# Mutating a minibinder against a DUF3293 protein

The target is a DUF3293 domain-containing protein from Gammaproteobacteria, possibly just one domain of it. The binder is a helical minibinder of 85 residues.

Target sequence: MIKIDASLWLAYQSVKFAFEKPVNWPFYCIITAWNPESIRLSDDENCVNNQRLQQCLIDYDWVKVRVGDAHFHWFEESFAVVMPLSEARKLAQRFAQNAIYFVQDGDLYLCSCVDESELHLGPMGKQ

Starting binder: VEPTLDTLALSQDLLAAHRRNPGDPDAYVRRVVERNYRAAGIDLTDAELDEIAARVRDAVERMAPAIDAGDEGGFLMVLHQYIHQ

Co-folded model of the target and the binder:
């Protein structure tokens, strides 16, 4: 079984979220199509990939969200979407993503797309 | 079993070097990269080292504000993405 690179797994644990508008859903996932396989793409390529992902979300409630470091010197444009975790993981795998986030009752989880690893990161907003 | 770079260790060495020589990545990046690849058992040609060092220098230059602000996870992510492009 392939495992996520340990340095990526560590980096995924220290992200912040900037929502385009507030959400109050009891659960949702955060997924992106930017930088598949954690390899840098151009802004235009990432935009195209996210347009393709957004088309898959047409029947779901979703909000745009930036996922990045504390000051967003690095970030990825992402979607918070009301979708079951297993479905969101499969969708992220179609876009070659290594991990996604899951939020349930205000708790944040980091979820691998390449193995069964999941990690509770604590209350949403306290990263 | 194929040897692999320890990107976390590389990022930590680069953070320390940046703090000693802020604003001058050319003073240390090539040496730090070479040492880390050698420690991983990966022999780079001079051309490969030059290319990787240039990518790492660009990552340090871009993320110097994040390093200064203590956003080490952001630097680690960018370092990974730049090395593997």
């Amino acid at each position: 079984m392939i495992k996520i690179d340990a340095s990526l797994w560590l980096a995924y644990q220290s992200v912040k979220f900037a929502f385009e508008k507030p959400v109050n859903w009891p659960f949702y996932c955060i997924i992106t199509a930017w930088n598949p396989e954690s390899i840098r793409l151009s802004d235009d390529e990432n935009c195209v990939n996210n347009q393709r992902l957004q088309q898959c979300l047409i029947d779901y409630d979703w909000v745009k969200v930036r996922v990045g470091d504390a000051h967003f010197h690095w970030f990825e444009e992402s979607f918070a979407v009301v979708m079951p975790l297993s479905e969101a993981r499969k969708l992220a795998q179609r876009f070659a993503q290594n991990a996604i986030y899951f939020v349930q009752d205000g708790d944040l989880y980091l979820c691998s797309c390449v193995d069964e690893s999941e990690l509770h990161l604590g209350p949403m907003g306290k990263q | 079993v194929e040897p692999t770079l320890d990107t976390l260790a590389l990022s930590q060495d680069l953070l320390a070097a940046h703090r000693r020589n802020p604003g001058d990545p050319d003073a240390y990046v090539r040496r730090v990269v070479e040492r880390n690849y050698r420690a991983a058992g990966i022999d780079l040609t001079d051309a490969e080292l030059d290319e990787i060092a240039a990518r790492v220098r660009d990552a340090v230059e871009r993320m110097a504000p994040a390093i200064d602000a203590g956003d080490e996870g952001g630097f680690l992510m960018v370092l990974h993405q730049y090395i593997h492009q």

The site includes a target helix carrying S7, L8, L10, A11 and Y12, loops carrying D5, N35, S38, R40, D69, H73 and W74, and the strand residue E76.

All structures and effects on binding described here come from computation, not experiment. Each design mutates the reference, the best binder so far, and its mutations carry forward only if it becomes the new reference.

## Design 1: D71Y

Q: What would you expect if D71Y were applied to the binder?

A: Expect much weaker binding. In a binder loop, D71 hydrogen-bonds to target H71 and lies against the similarly charged target D69. Tyrosine removes that repulsion, yet no reliable complex is predicted. The ring may be too bulky, or the lost hydrogen bond may matter.

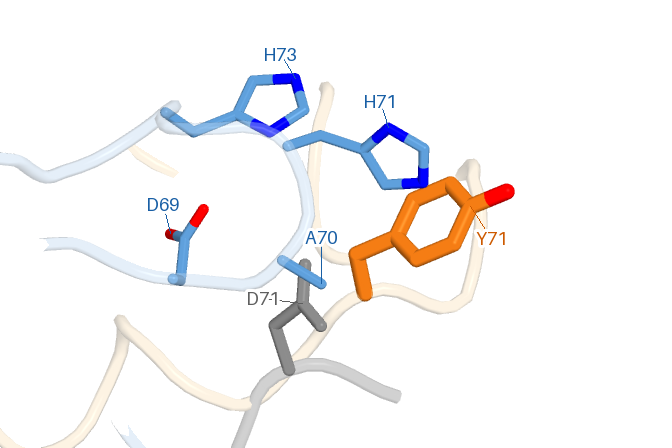
D71Y, with the old side chain in gray, the new one in orange, and target D69, A70, H71 and H73 in blue. Each close-up shows one of several predicted models, with close polar atoms joined by dashes; some don't hold up in repeat predictions, and the text doesn't count them.

## Design 2: M77Y

Q: What happens to affinity when M77Y is introduced?

A: Predicted affinity falls sharply. On binder helix 4, M77 nestles among target L8, A11, Y12 and W74. With tyrosine, the binder has no convincing placement. Flexible methionine probably fits this hydrophobic patch in a way that a rigid ring cannot.

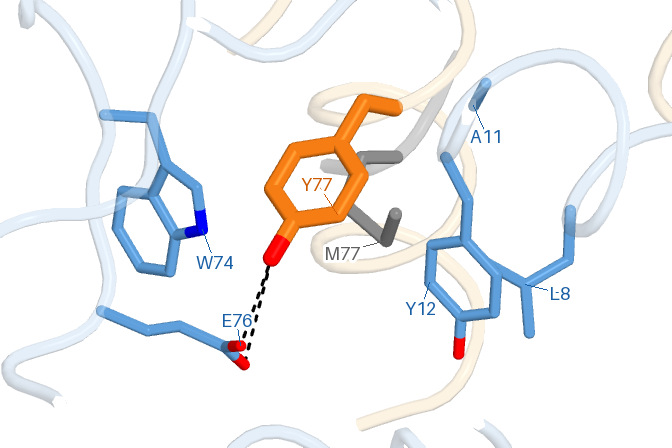
M77Y beside target L8, A11, Y12 and W74.

## Design 3: G73E, H80F, Q81L

Q: Is the G73E, H80F, Q81L variant an improvement over the reference?

A: No, it is predicted to be a long step backward, with no dependable binding mode. All three sit on binder helix 4. G73 grazes target A11 and S14, H80 rests against target D5, L8 and S38, and Q81 touches target R40 and hydrogen-bonds to target W74 and E76. Leucine's side chain cannot make those bonds, though any of the mutations could be responsible.

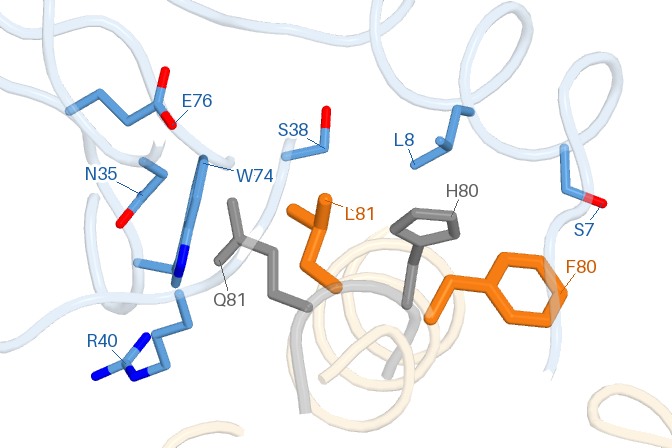
Q81L and H80F near target L8, S38, R40, W74 and E76.

## Design 4: L8A, M77F

Q: How would you summarise the binding consequence of L8A with M77F?

A: Greatly reduced binding is predicted, and the new contacts are uncertain. Alanine shortens binder L8, which reaches from helix 1 to target L10. Phenylalanine puts a ring where binder M77 meets target Y12 and W74. That echoes M77Y, but the two mutations cannot be judged separately.

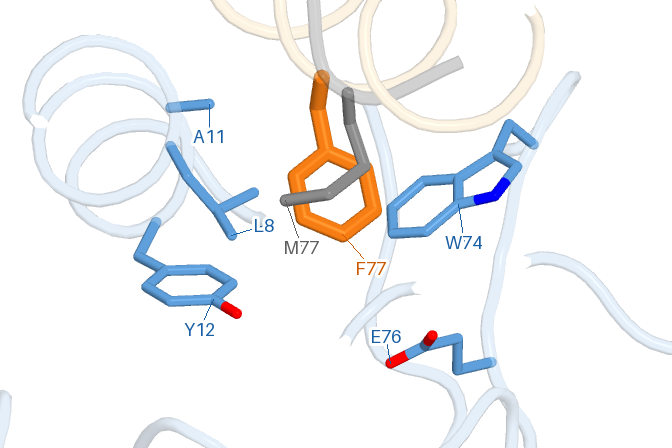
M77F with target L8, A11, Y12 and W74.

## Design 5: M77F, H80F

Q: Any binding benefit from M77F with H80F?

A: None. The pair is a serious predicted liability and yields no trustworthy complex. Binder M77 and H80 both touch target L8, so two phenyl rings may crowd it. F80 also lacks histidine's polar atoms for target D5 and S38.

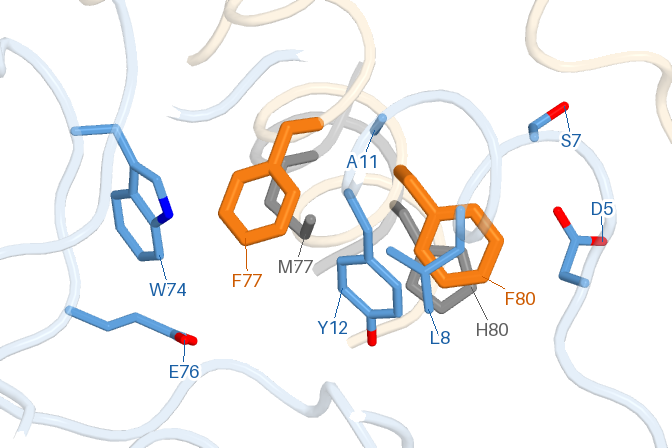
M77F and H80F near target D5, L8, Y12 and W74.

## Design 6: Q12D, L76R, Q81R

Q: What would you expect from Q12D, L76R and Q81R together?

A: Expect far weaker binding, with no clear docking arrangement. Binder Q12, on helix 1, has no lasting target contact. L76R, on helix 4, brings charge to the largely nonpolar surface of target S7, L10 and A11, while Q81R puts a positive charge beside target R40. Either arginine could plausibly hurt.

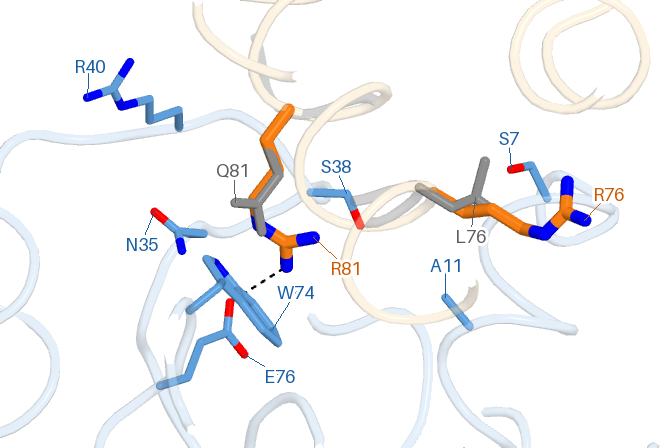
Q81R and L76R with target S7, A11, R40, W74 and E76.

## Design 7: T7Q

Q: What happens to affinity when T7Q is introduced?

A: Predicted affinity rises, and this design becomes the reference. On binder helix 1, T7 only brushes target S7. Glutamine lies against target D5 and hydrogen-bonds to it, so the gain probably comes from a longer polar side chain reaching the carboxylate.

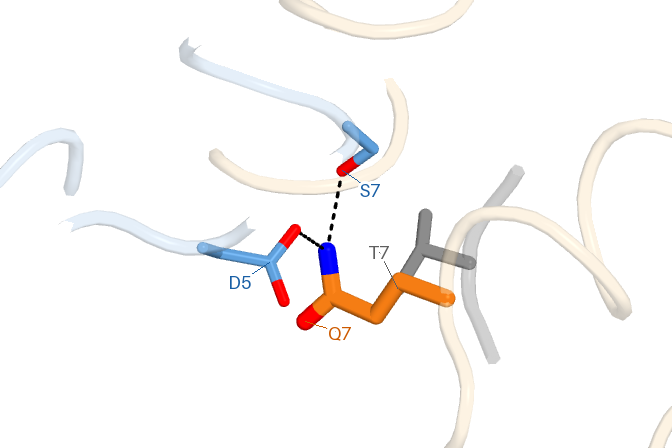
T7Q beside target D5 and S7.

## Design 8: L8A, Q81A

Q: Is the L8A, Q81A variant an improvement over the reference?

A: No, it is a large computed setback, leaving the binder without a reliable placement. In the reference, binder L8 touches target S7. Binder Q81 contacts target N35, S38 and R40, shares a backbone hydrogen bond with that arginine, and hydrogen-bonds to target W74 and E76. Losing its amide is a likely cost, although L8A may contribute.

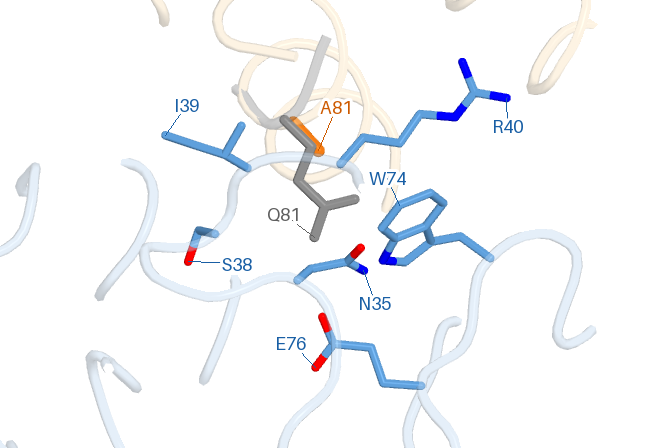
Q81A among target N35, S38, R40, W74 and E76.

## Design 9: R20E, V56A, L76F

Q: What is the binding consequence of R20E, V56A and L76F?

A: Enhanced binding is predicted, and all three join T7Q in the reference. Binder positions 20 (helix 1) and 56 (helix 3) make no persistent target contact before or after. F76 keeps leucine's contacts with target S7 and L10 but loses target A11. Binder L8 gains target L10, binder M77 gains target L8, and binder Q7 loses its hydrogen bond to target D5. Better hydrophobic packing may explain the gain, but no mutation is isolated.

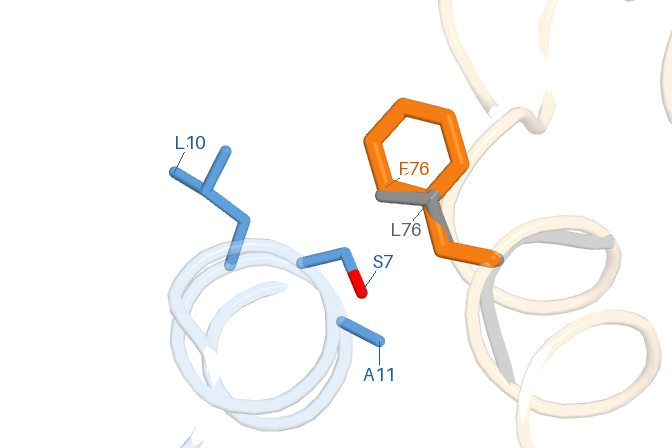
L76F against target S7, L10 and A11.

## Design 10: F76R, Y82R

Q: Any binding benefit from F76R with Y82R?

A: None. Modelled binding is far worse, and no credible complex emerges. On binder helix 4, F76 covers target S7 and L10, and Y82 leans on target R40. The first arginine probably spoils nonpolar packing, and the second may repel target R40.

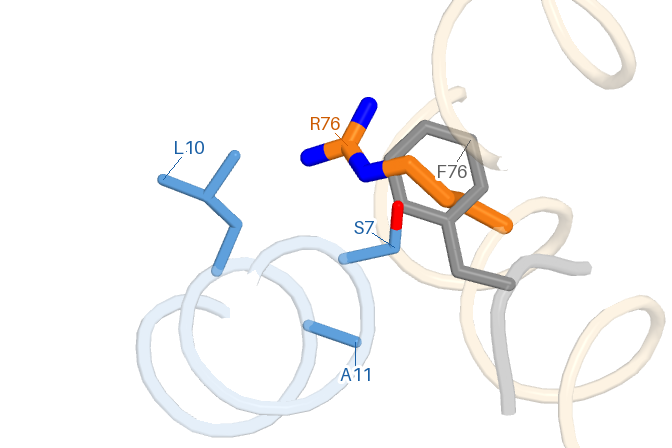
F76R near target S7, L10 and A11.

## Design 11: Q7T

Q: What would you expect if Q7T were applied to the binder?

A: Expect roughly unchanged binding, so the reference keeps Q7. Threonine gives up the contact with target D5. Elsewhere, gains and losses may cancel: for example, binder D71 gains a hydrogen bond to target H73 while binder L8 leaves target L10. Binder Q7 already lacks its hydrogen bond in this reference, which may be why reversing it matters so little.

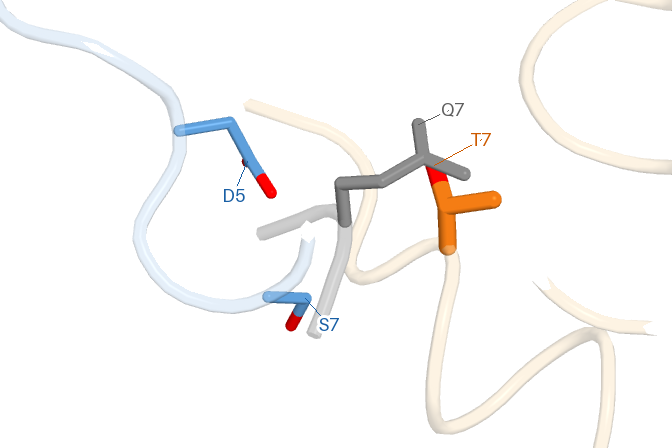
Q7T beside target D5 and S7.

## Design 12: Q7L, H80Y, Q81N

Q: What happens to affinity with Q7L, H80Y and Q81N?

A: Computed affinity falls. Binder L7 and Y80 both lose contact with target D5. Y80 still touches target L8 and S38, but lacks histidine's hydrogen bond to that serine's backbone. Binder N81 rests on target R40 and W74 with none of glutamine's hydrogen bonds. Asparagine may be too short, though the three effects are entangled.

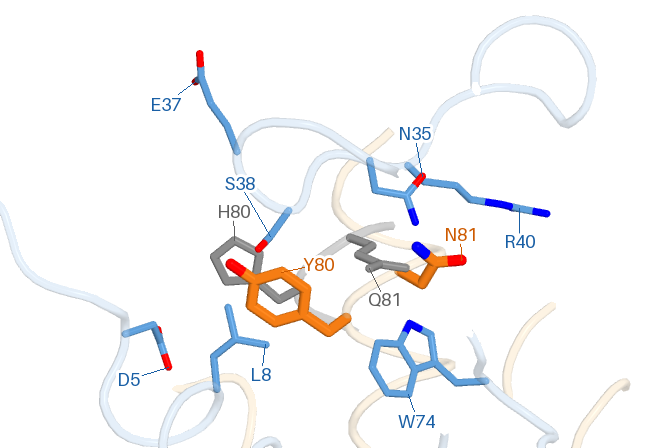
Q81N and H80Y with target D5, L8, S38, R40 and W74.

## Design 13: Q12N, R62L, Y82R

Q: Is the Q12N, R62L, Y82R variant an improvement over the reference?

A: No, it is a major step backward in predicted binding. Binder position 12 still has no regular target partner. R62L, on helix 3, removes a hydrogen bond to the backbone of target H73. Binder R82 touches target R40 as tyrosine does, but brings like charges together. Binder L8 also loses target S7 and L10. These costs may add up.

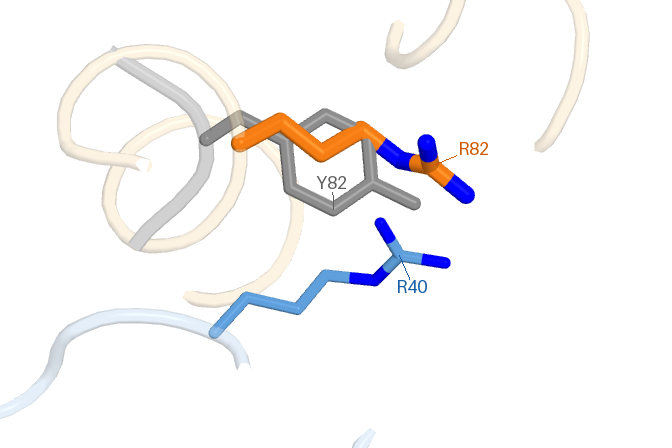
Y82R next to target R40.

## Design 14: F76Y, V78F

Q: How would you summarise the effect of F76Y with V78F?

A: Much reduced binding is predicted, with no well-defined complex. F76Y adds a hydroxyl to the ring lying on target S7 and L10. V78F, also on helix 4, enlarges a small side chain that sits against target W74. A buried hydroxyl or a crowded tryptophan could explain the loss.

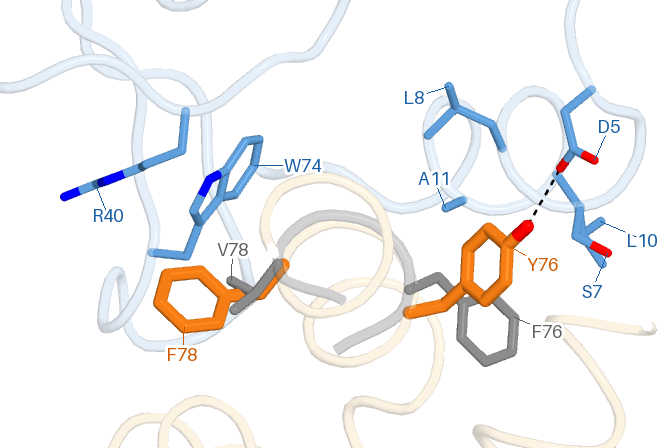
F76Y and V78F with target S7, L10 and W74.

## Design 15: A66G, H80L, Q81F

Q: Any binding benefit from A66G, H80L and Q81F?

A: None. Together they are a heavy predicted liability, and the binder's placement is uncertain. A66G removes a methyl group that touches target H73 and may loosen binder helix 3. The nonpolar side chains of L80 and F81 cannot replace the binder's hydrogen bonds to target S38, W74 and E76, which probably contributes.

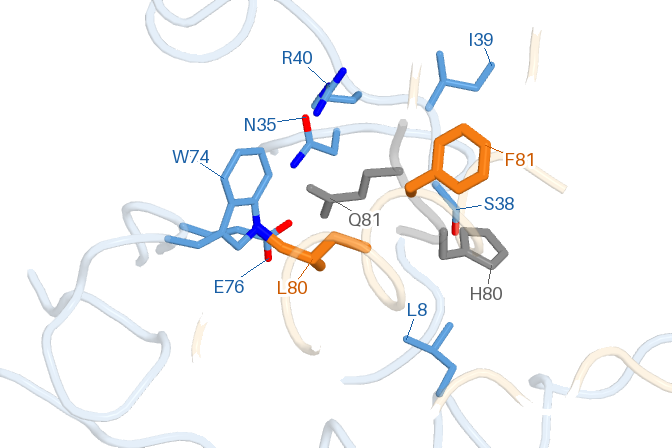
Q81F and H80L near target S38, R40, W74 and E76.

## Design 16: L8F

Q: What would you expect from L8F alone?

A: Expect much weaker binding. Binder L8 fits against target S7 and L10, whereas phenylalanine only skims the serine. Binder M63 and P65 also lose target W74 and H73, respectively, and new hydrogen bonds from binder Q7 and D71 do not compensate. The larger ring may shift how the whole binder sits.

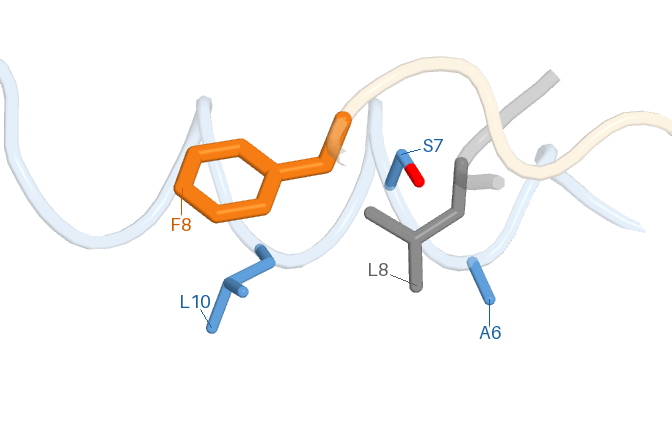
L8F beside target A6, S7 and L10.

## Design 17: Q12L, E51R

Q: What happens to affinity when Q12L and E51R are introduced?

A: Predicted affinity rises, and both mutations enter the reference. Neither binder position 12 on helix 1 nor position 51 on helix 3 consistently touches the target, before or after. The contacts do not explain this gain.

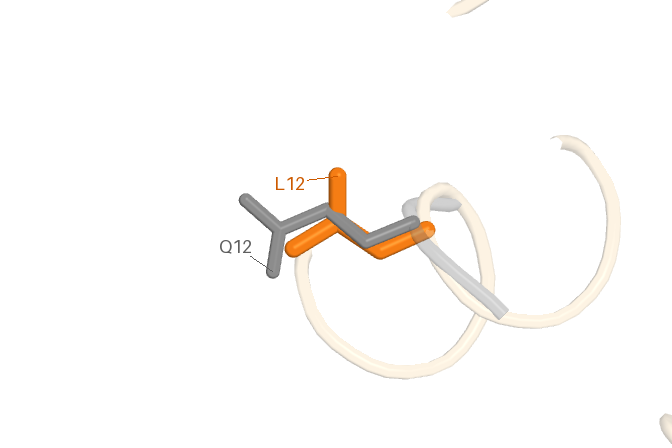
Q12L, with no target residue close enough to be drawn.

## Design 18: D71Q, F76Y, Y82F

Q: Is the D71Q, F76Y, Y82F variant an improvement over the reference?

A: No, modelled binding is far poorer, with no dependable bound arrangement. In this reference, binder D71 touches target D69 and A70 and hydrogen-bonds to the latter's backbone. Glutamine lengthens and neutralises it, while F76Y adds a hydroxyl near target L10 and Y82F removes one from the ring beside target R40. F76Y also appears in design 14, making it a suspect, but it is never tested alone.

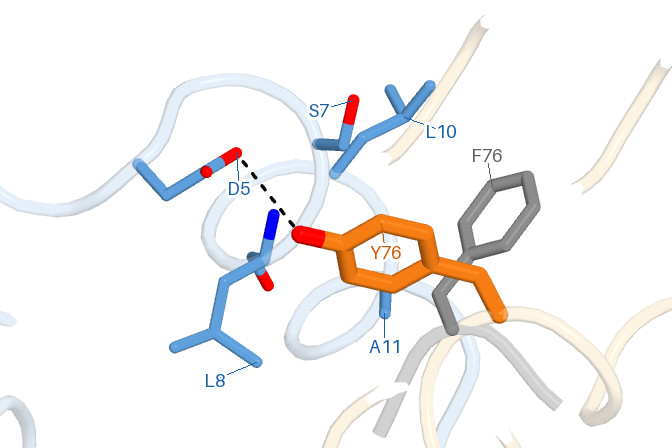
F76Y with target D5, S7, L8, L10 and A11.

## Design 19: L8F, Q85E

Q: What is the binding consequence of L8F with Q85E?

A: Sharply reduced binding is predicted, and the new contacts are unresolved. Binder L8 contacts target A6, S7 and L10 in the reference, and the binder's terminal Q85 touches target R40. Glutamate could attract that arginine, but L8F is damaging alone in design 16 and may mask any benefit.

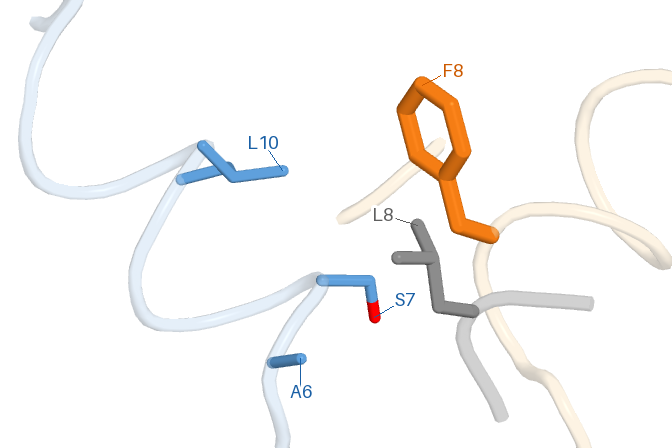
L8F near target A6, S7 and L10.

## The best design and what the target wants

Design 17 is the best overall, with far better predicted binding than the start. It carries T7Q, Q12L, R20E, E51R, V56A and L76F.

Final binder: VEPTLDQLALSLDLLAAHRENPGDPDAYVRRVVERNYRAAGIDLTDAELDRIAARARDAVERMAPAIDAGDEGGFFMVLHQYIHQ

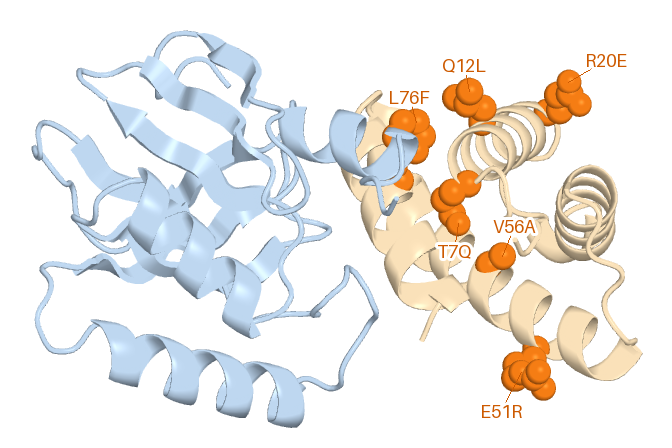
The final complex, with the target in pale blue, the binder in pale orange and side chains that differ from the start as orange spheres.

Against the target's helix, the predictions favor hydrophobic side chains of particular shapes: leucine at binder position 8, methionine at 77, and phenylalanine or leucine at 76. Around target H73 and W74, the best design keeps the nonpolar binder residues M63, P65, A66 and V78, along with the hydrogen bond from binder R62.

At the polar parts of the site, the predictions favor retaining hydrogen bonds. Binder H80 bonds to the backbone of target S38, binder Q81 to target R40, W74 and E76, and binder D71 to the backbone of target A70. Uncharged binder Y82 and Q85 lie against target R40. Glutamine at binder position 7 reaches target D5, though its advantage depends on the rest of the sequence.

The clearest things to avoid, each tested alone, are phenylalanine at binder position 8 and tyrosine at 71 or 77. With less certainty, because the mutations come in groups, the predictions also disfavor arginine at binder positions 76, 81 and 82, tyrosine at 76, and replacing H80 or Q81.